# Fitting a helical minibinder to a Streptomyces protein

The target is a twin-arginine translocation signal domain-containing protein from Streptomyces, and the binder is an 83-residue minibinder. All structures and outcomes here come from computation, and none from experiment.

Target sequence: MDRRTLLRSAGSAAVAGSLGALGVSALATPAHAAPPGTINTDQVFVTTNRLTHAPNQRGSIVIEIRSGYYGGYQYGWGSIQGSGWDPRGWVWLDISTDGGRSWSFADATYLSDGTGYTHTSGWLTQSDPNYVFRASYDSNLRAVNPYVRSGIW

Starting binder: MKSKEELIEEAIKLLEEIKEKAEKLGKADEESIQQVQYIIGYLELFKKKLLKSGDYSEEVIKKIEEAILYAKYLKEYLESLSQ

In silico complex, binder last:
Amino acid sequence: MDRRTLLRSAGSAAVAGSLGALGVSALATPAHAAPPGTINTDQVFVTTNRLTHAPNQRGSIVIEIRSGYYGGYQYGWGSIQGSGWDPRGWVWLDISTDGGRSWSFADATYLSDGTGYTHTSGWLTQSDPNYVFRASYDSNLRAVNPYVRSGIW
Amino acid sequence: MKSKEELIEEAIKLLEEIKEKAEKLGKADEESIQQVQYIIGYLELFKKKLLKSGDYSEEVIKKIEEAILYAKYLKEYLESLSQ
Repeated sequence: MDRRTLLRSAGSAAVAGSLGALGVSALATPAHAAPPGTINTDQVFVTTNRLTHAPNQRGSIVIEIRSGYYGGYQYGWGSIQGSGWDPRGWVWLDISTDGGRSWSFADATYLSDGTGYTHTSGWLTQSDPNYVFRASYDSNLRAVNPYVRSGIW
Repeated sequence: MKSKEELIEEAIKLLEEIKEKAEKLGKADEESIQQVQYIIGYLELFKKKLLKSGDYSEEVIKKIEEAILYAKYLKEYLESLSQ
């Protein structure tokens, strides 16, 4: 099941009826507040239905995108787990709106004396298949050639 | 545990390494410019998180702001070298 399809159905569906029946009520229902665009790391920790996407590994370091639900909406974030990373390094999240052709920095978490795992803030997913995430780890926050980078999700 | 000051100093150290490399070579590559842009993003987010949490001193916020200005100036310098 594609997360894009579920989000499109859950986040953009307007009224009971076919796609052509959006005129039964307002195009977007005002019955709920818009979800926050981001959730902090504590909120990521209490998400539900978490899944792992696009993992990559170099040495003992696994970098991945994870998803989970908060308040009924799906969020994605970058995570790092394992061991052997530089305690002066970073894990970070990039977002693309053009299917991975270009990327914008979204969030980073400075790594501690670390083994175990940590993660970035969570960012609301969108139904547009061109809206994608990647995560990276590097000791020097190198944008072009980080030590290890996840696939795209 | 790294202190807030240590986090800022690590970012400044990266900026200084980038500047020294560019000065030694007399030029800047695209990776260095993008790396500085990412450091600016990190510092701006760090400042925002500290202000939101309230767990900061005026001195720490001032140091972050100075580092951001230095990084922005360095980015312009590197861009001038790449022309």

The binder starts with two helices against the target's strands and neighboring loops. On helix 1, K2, L7 and E10 gather around the target's Y110, while L14 touches its W90 and N140. Helix 2 sets Y38, Y42 and L45 on the strands. At one end, E31, Q34 and Q35 meet the target loop running from N140 to V144; at the other, K49 forms a salt bridge with the target's D107.

Each candidate makes its swaps, always in the binder, on the best design so far.

## The strand face and its neighbors

If E10→W + Y38→V were made, binding would probably be severely compromised. The model finds no reliable placement for this binder. Y38 had lain against the target's W92, D94, F105 and A143 and hydrogen-bonded to D94, and valine is probably too short to cover that patch. A bulky tryptophan beside the target's Y110 could add to the trouble.

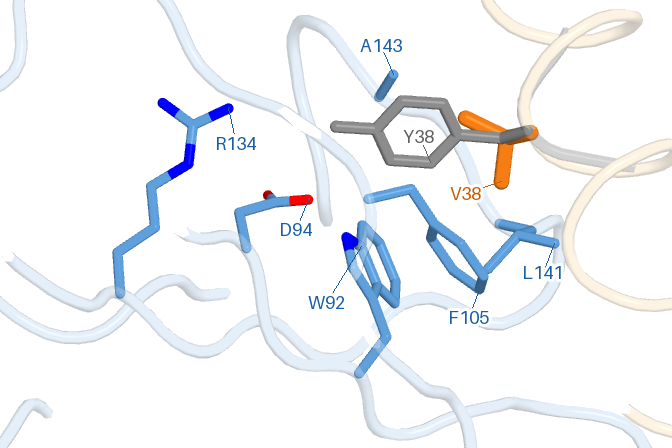
Y38→V overlaid on the earlier pose near the target's W92, D94 and F105, with the old side chain gray, the new one orange and target residues blue. These views use one predicted model apiece and draw its polar contacts as dashes; the discussion ignores those that don't recur across predictions.

For the binder carrying L14→S + Q34→A, predicted association is strongly disfavored, and its position becomes uncertain. Both swaps shrink a contacting side chain: L14 touched the target's W90 and N140, and Q34 its V144. Losing that coverage is a plausible cause.

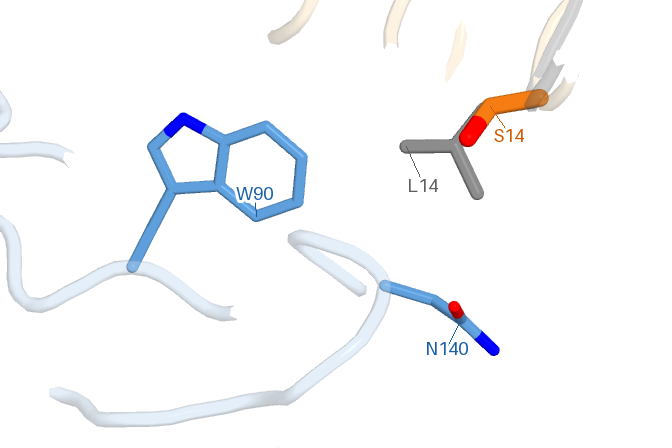
L14→S overlaid on the earlier pose beside the target's W90 and N140.

Y38→H + Y42→F is expected to lower affinity sharply, with no dependable docking. Histidine puts a smaller, more polar ring in Y38's largely hydrophobic site, while phenylalanine removes the hydroxyl from a ring resting on the target's W90 and A108. This pair alone cannot separate their effects.

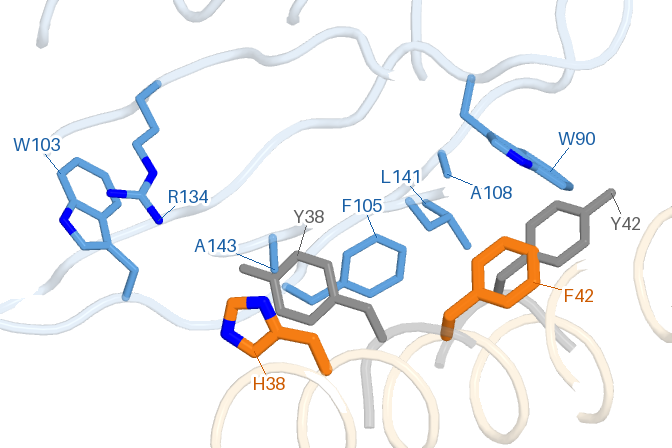
Y38→H + Y42→F near the target's W90, F105, A108 and A143.

The complex with the L7→Q + Y42→F variant is predicted to bind more tightly, and both swaps are kept. The binder shifts, and F42 adds the target's W92, F105, L141 and A143 to its old neighbors. Without a hydroxyl, the ring may settle more easily among them. Q7 stays against the target's Y110 and hydrogen-bonds to the R88 backbone, so either swap may help. Histidine now looks the likelier problem in the previous candidate.

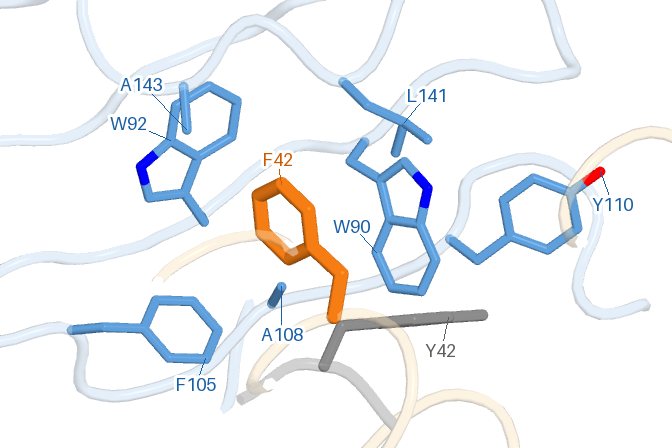
Y42→F among the target's W90, W92, F105, A108 and L141.

If Q35→E + F42→Y were made, binding would probably suffer badly. No convincing arrangement emerges. Q35 had been hydrogen-bonding to the backbone of the target's L141 and A143, and glutamate lacks its donor group. The hydroxyl also returns to a hydrophobic site, though the starting design managed to dock with it.

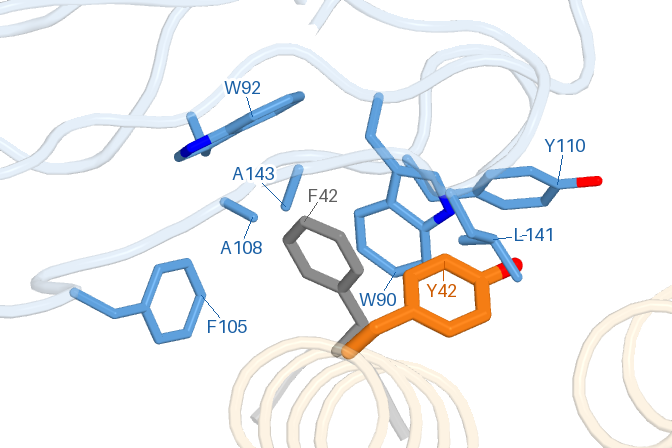
F42→Y overlaid on the earlier pose near the target's W90, W92 and F105.

With A11→G + F42→R, modelled association falls far behind the best design so far, and the binder has no clear resting place. Arginine brings a charge among the target rings that surrounded F42, which is likely costly. A11 only grazed the target's L141, but glycine can destabilize a helix.

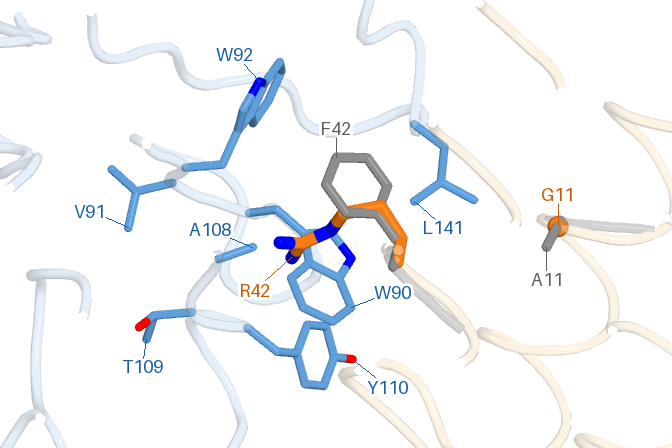
A11→G + F42→R overlaid on the earlier pose near the target's W90, W92 and L141.

## Along the loop from S139 to V144

E10→K + Q35→N is expected to raise affinity, and the pair carries forward. Where E10 only brushed the target's L141, K10 rests against it and donates a hydrogen bond to the S139 backbone. The shorter N35 keeps the backbone bonds to the target's L141 and A143 and adds another to V144. Both seem well suited to the loop's exposed backbone.

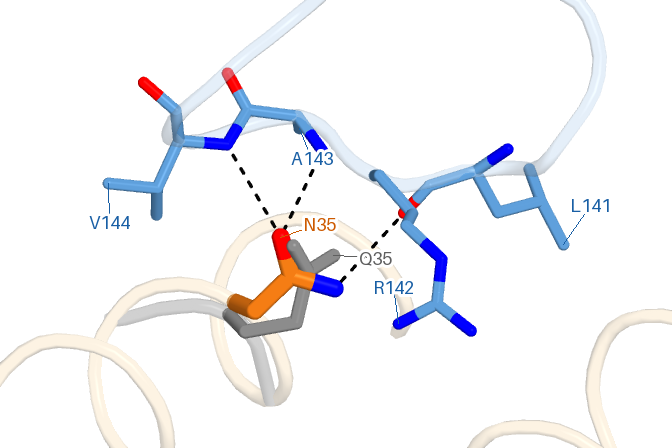
Q35→N beside the target's L141, R142, A143 and V144.

The K10→E + K52→E variant is predicted to bind much less tightly, and cannot be placed with any certainty. Glutamate cannot donate K10's hydrogen bond to the target's S139, while K52 had no consistent partner. Earlier designs docked with E10, so the lost bond is an incomplete explanation; the overall shift toward negative charge may matter.

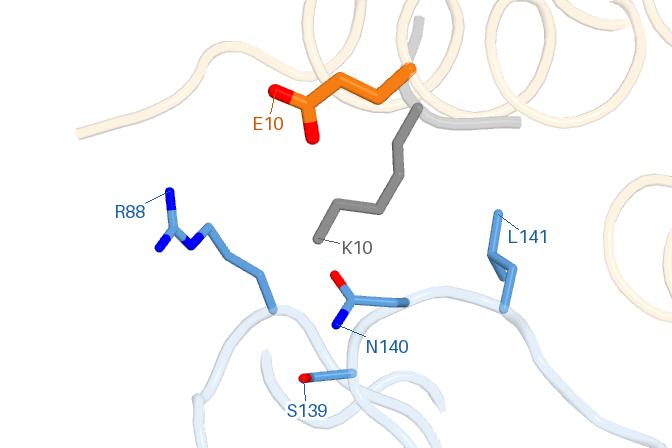
K10→E overlaid on the earlier pose near the target's R88, S139 and L141.

If L14→I + N35→D were made, binding would probably be about unchanged, so neither swap is adopted here. I14 stays on the target's L141 and trades R142 for N140. D35 keeps the backbone bonds to the target's A143 and V144 but loses the bond to L141. Elsewhere, the binder's I39 reaches the target's L141 while its E17 loses a salt bridge to R142. Gains and losses appear to cancel.

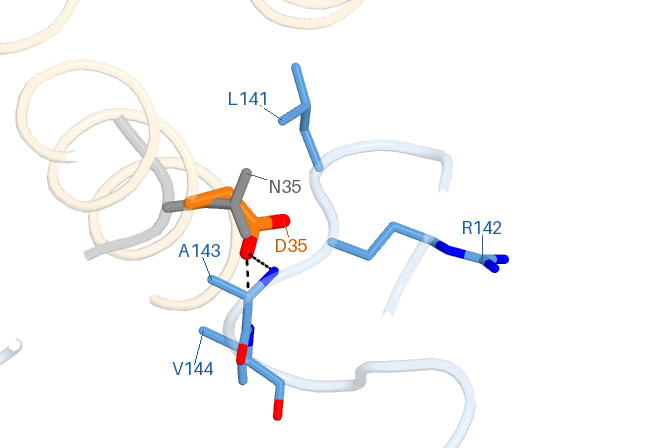
N35→D beside the target's L141, R142, A143 and V144.

For the binder carrying N35→D + Y38→F, predicted association is favored, making this the best design so far. D35 bonds as in the previous candidate. F38 gives up tyrosine's hydrogen bonds to the target's D94 and R134, stays against F105 and A143, and picks up W92 and L141. On helix 1, E6 and Q7 gain hydrogen bonds to the target's Y110 and W90, respectively. Better hydrophobic contact may outweigh the lost bonds, though neither swap is tested alone.

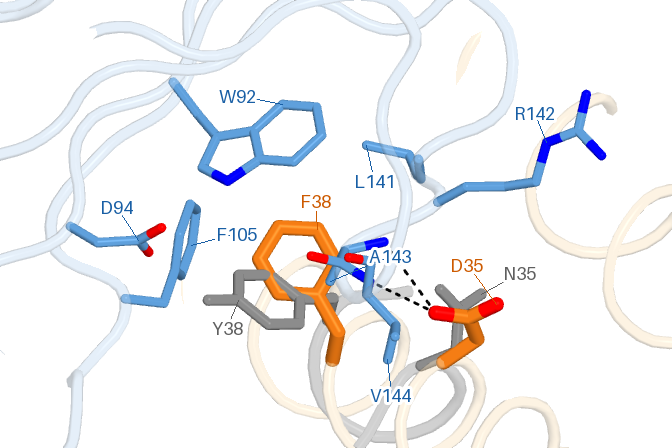
N35→D + Y38→F near the target's W92, F105, L141, A143 and V144.

## Helix 2 across the strands and loop

F38→I is expected to reduce affinity steeply, leaving the binder without a well-defined position. This lone swap shows that hydrophobicity is not enough here. A branched side chain probably cannot span the target's W92, F105, L141 and A143 as the flat ring does.

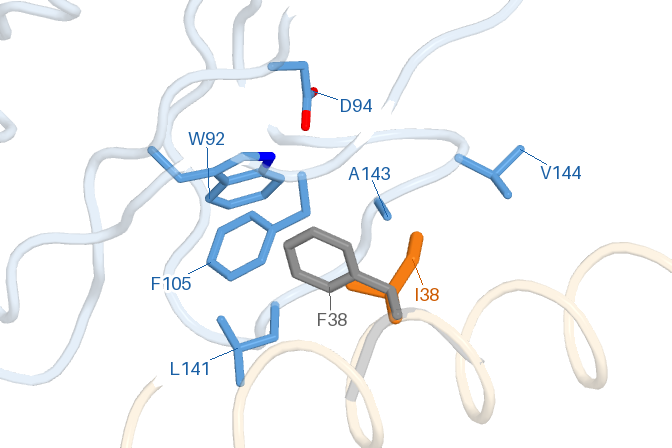
F38→I overlaid on the earlier pose near the target's W92, F105, L141 and A143.

The F38→R + L45→K variant is predicted to form a far weaker complex, again with no trustworthy geometry. F38 and L45 both touched the target's F105, and both become charged. The target's D94 and D107 are nearby, but apparently cannot make up for the lost hydrophobic surface.

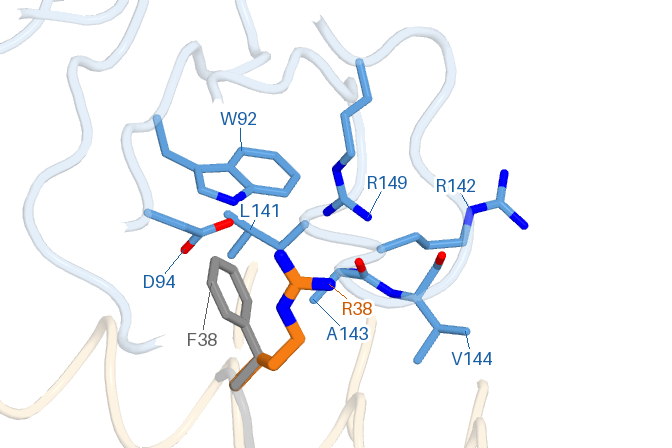
F38→R overlaid on the earlier pose near the target's W92, D94 and L141.

If E6→D + D35→P were made, binding would probably be weakened. The shorter D6 loses the hydrogen bond to the target's Y110. P35 touches the target's V144 but cannot make aspartate's bonds to the loop backbone, and proline may strain the helix. The binder's K10 also loses a salt bridge it had acquired with the target's D86.

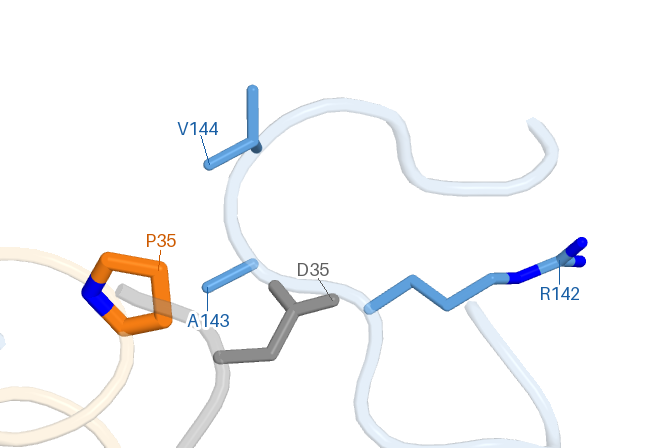
D35→P beside the target's R142, A143 and V144.

## Helix 1 around the target's W90

With K10→F + E31→D, computed association is heavily disfavored, and the binder shifts. F10 touches the target's W90 and N140 but cannot replace lysine's salt bridge to D86 or its backbone bonds to R88 and S139. D31 still meets the target's V144 but loses the hydrogen bond to N145. These missing polar links probably explain the drop.

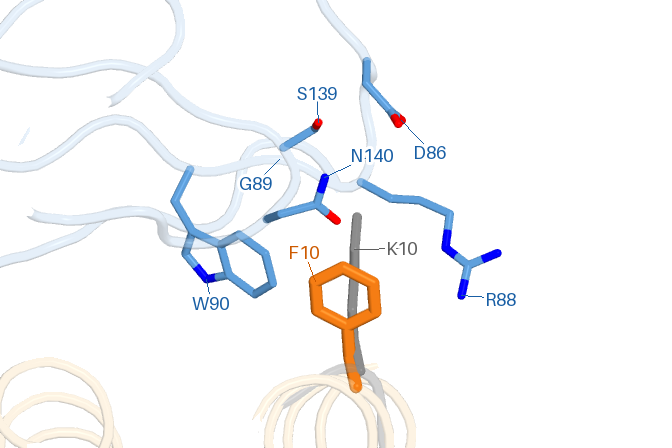
K10→F near the target's D86, R88, W90 and S139.

A11→V is expected to raise affinity, and it is kept. Alanine had no lasting contact, whereas valine reaches the target's W90. The binder's L14 slips off the target's L141, but filling a small gap beside the tryptophan seems worth that cost.

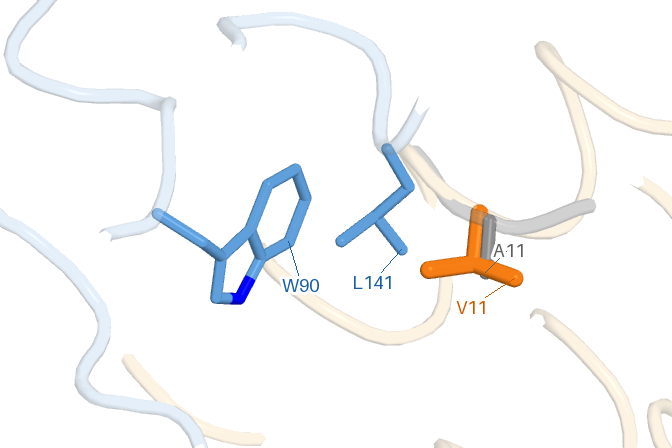
A11→V beside the target's W90 and L141.

The complex with the E6→Q + K10→A variant is predicted to bind far less tightly. E6 had a salt bridge to the target's R88 and a hydrogen bond to Y110, while K10 linked D86, R88 and S139. Neither replacement holds a contact, the binder moves, and its Q7 loses the bond to the target's W90. The charged pair probably helps anchor helix 1.

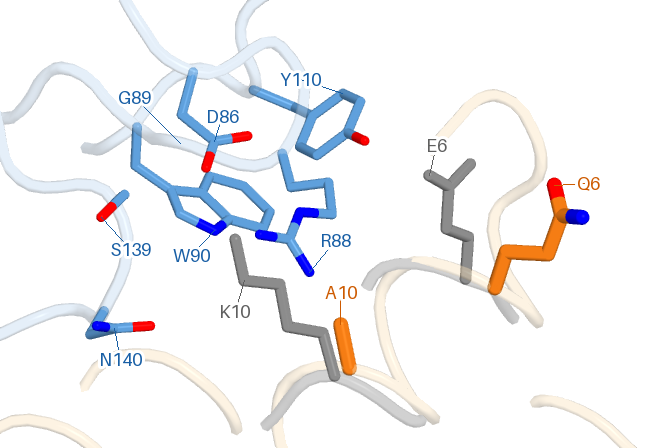
E6→Q + K10→A near the target's D86, R88, Y110 and S139.

If Q7→L + F38→Y were made, restoring both starting residues, binding would probably be compromised. L7 still touches the target's Y110 but loses its contact and hydrogen bond with W90. Y38 regains the bond to the target's D94 and leaves L141. The binder's E6 and K10 also lose their links to the target's Y110 and D86, so the cost may be spread over both helices.

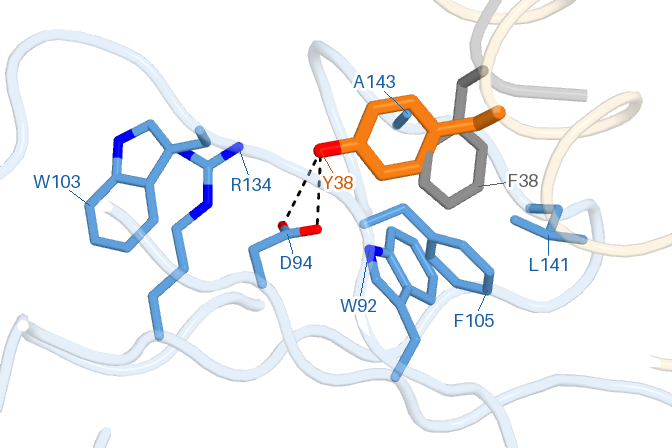
F38→Y near the target's W92, D94, F105 and L141.

## What this target wants

The best design overall carries L7→Q + E10→K + A11→V + Q35→D + Y38→F + Y42→F. It is predicted to bind far better than the starting design, with a confidently modelled interface.

Final binder: MKSKEEQIEKVIKLLEEIKEKAEKLGKADEESIQDVQFIIGFLELFKKKLLKSGDYSEEVIKKIEEAILYAKYLKEYLESLSQ

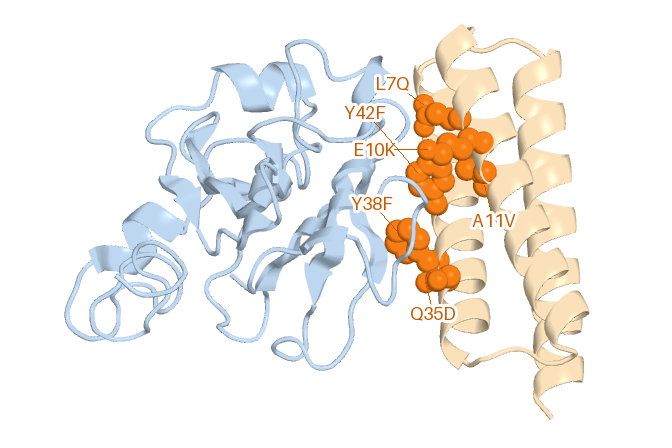
The whole final complex, with the target pale blue, the binder pale orange and side chains that differ from the start as orange spheres.

The predictions favor a hydrophobic center, with phenylalanines at binder positions 38 and 42 covering the target's W90, W92, F105 and L141. The binder's V11, I39 and L45 extend that patch. Tyrosine can dock at either central position, but the better designs have phenylalanine.

Around the center, they favor polar side chains with the right reach. The binder's E6 pairs with the target's R88 and Y110, Q7 with W90, and K10 with D86 and nearby backbone. Position 35 suits a short hydrogen-bonding residue, aspartate or asparagine, against the target's A143 and V144. The binder's E31 and K49 hold the ends of helix 2, at the target's N145 and D107.

The predictions argue most directly against losing the ring at binder position 38. On the evidence of paired swaps, they also discourage charge at 38 or 42, glutamate or proline at 35, serine at 14, and giving up E6 or K10.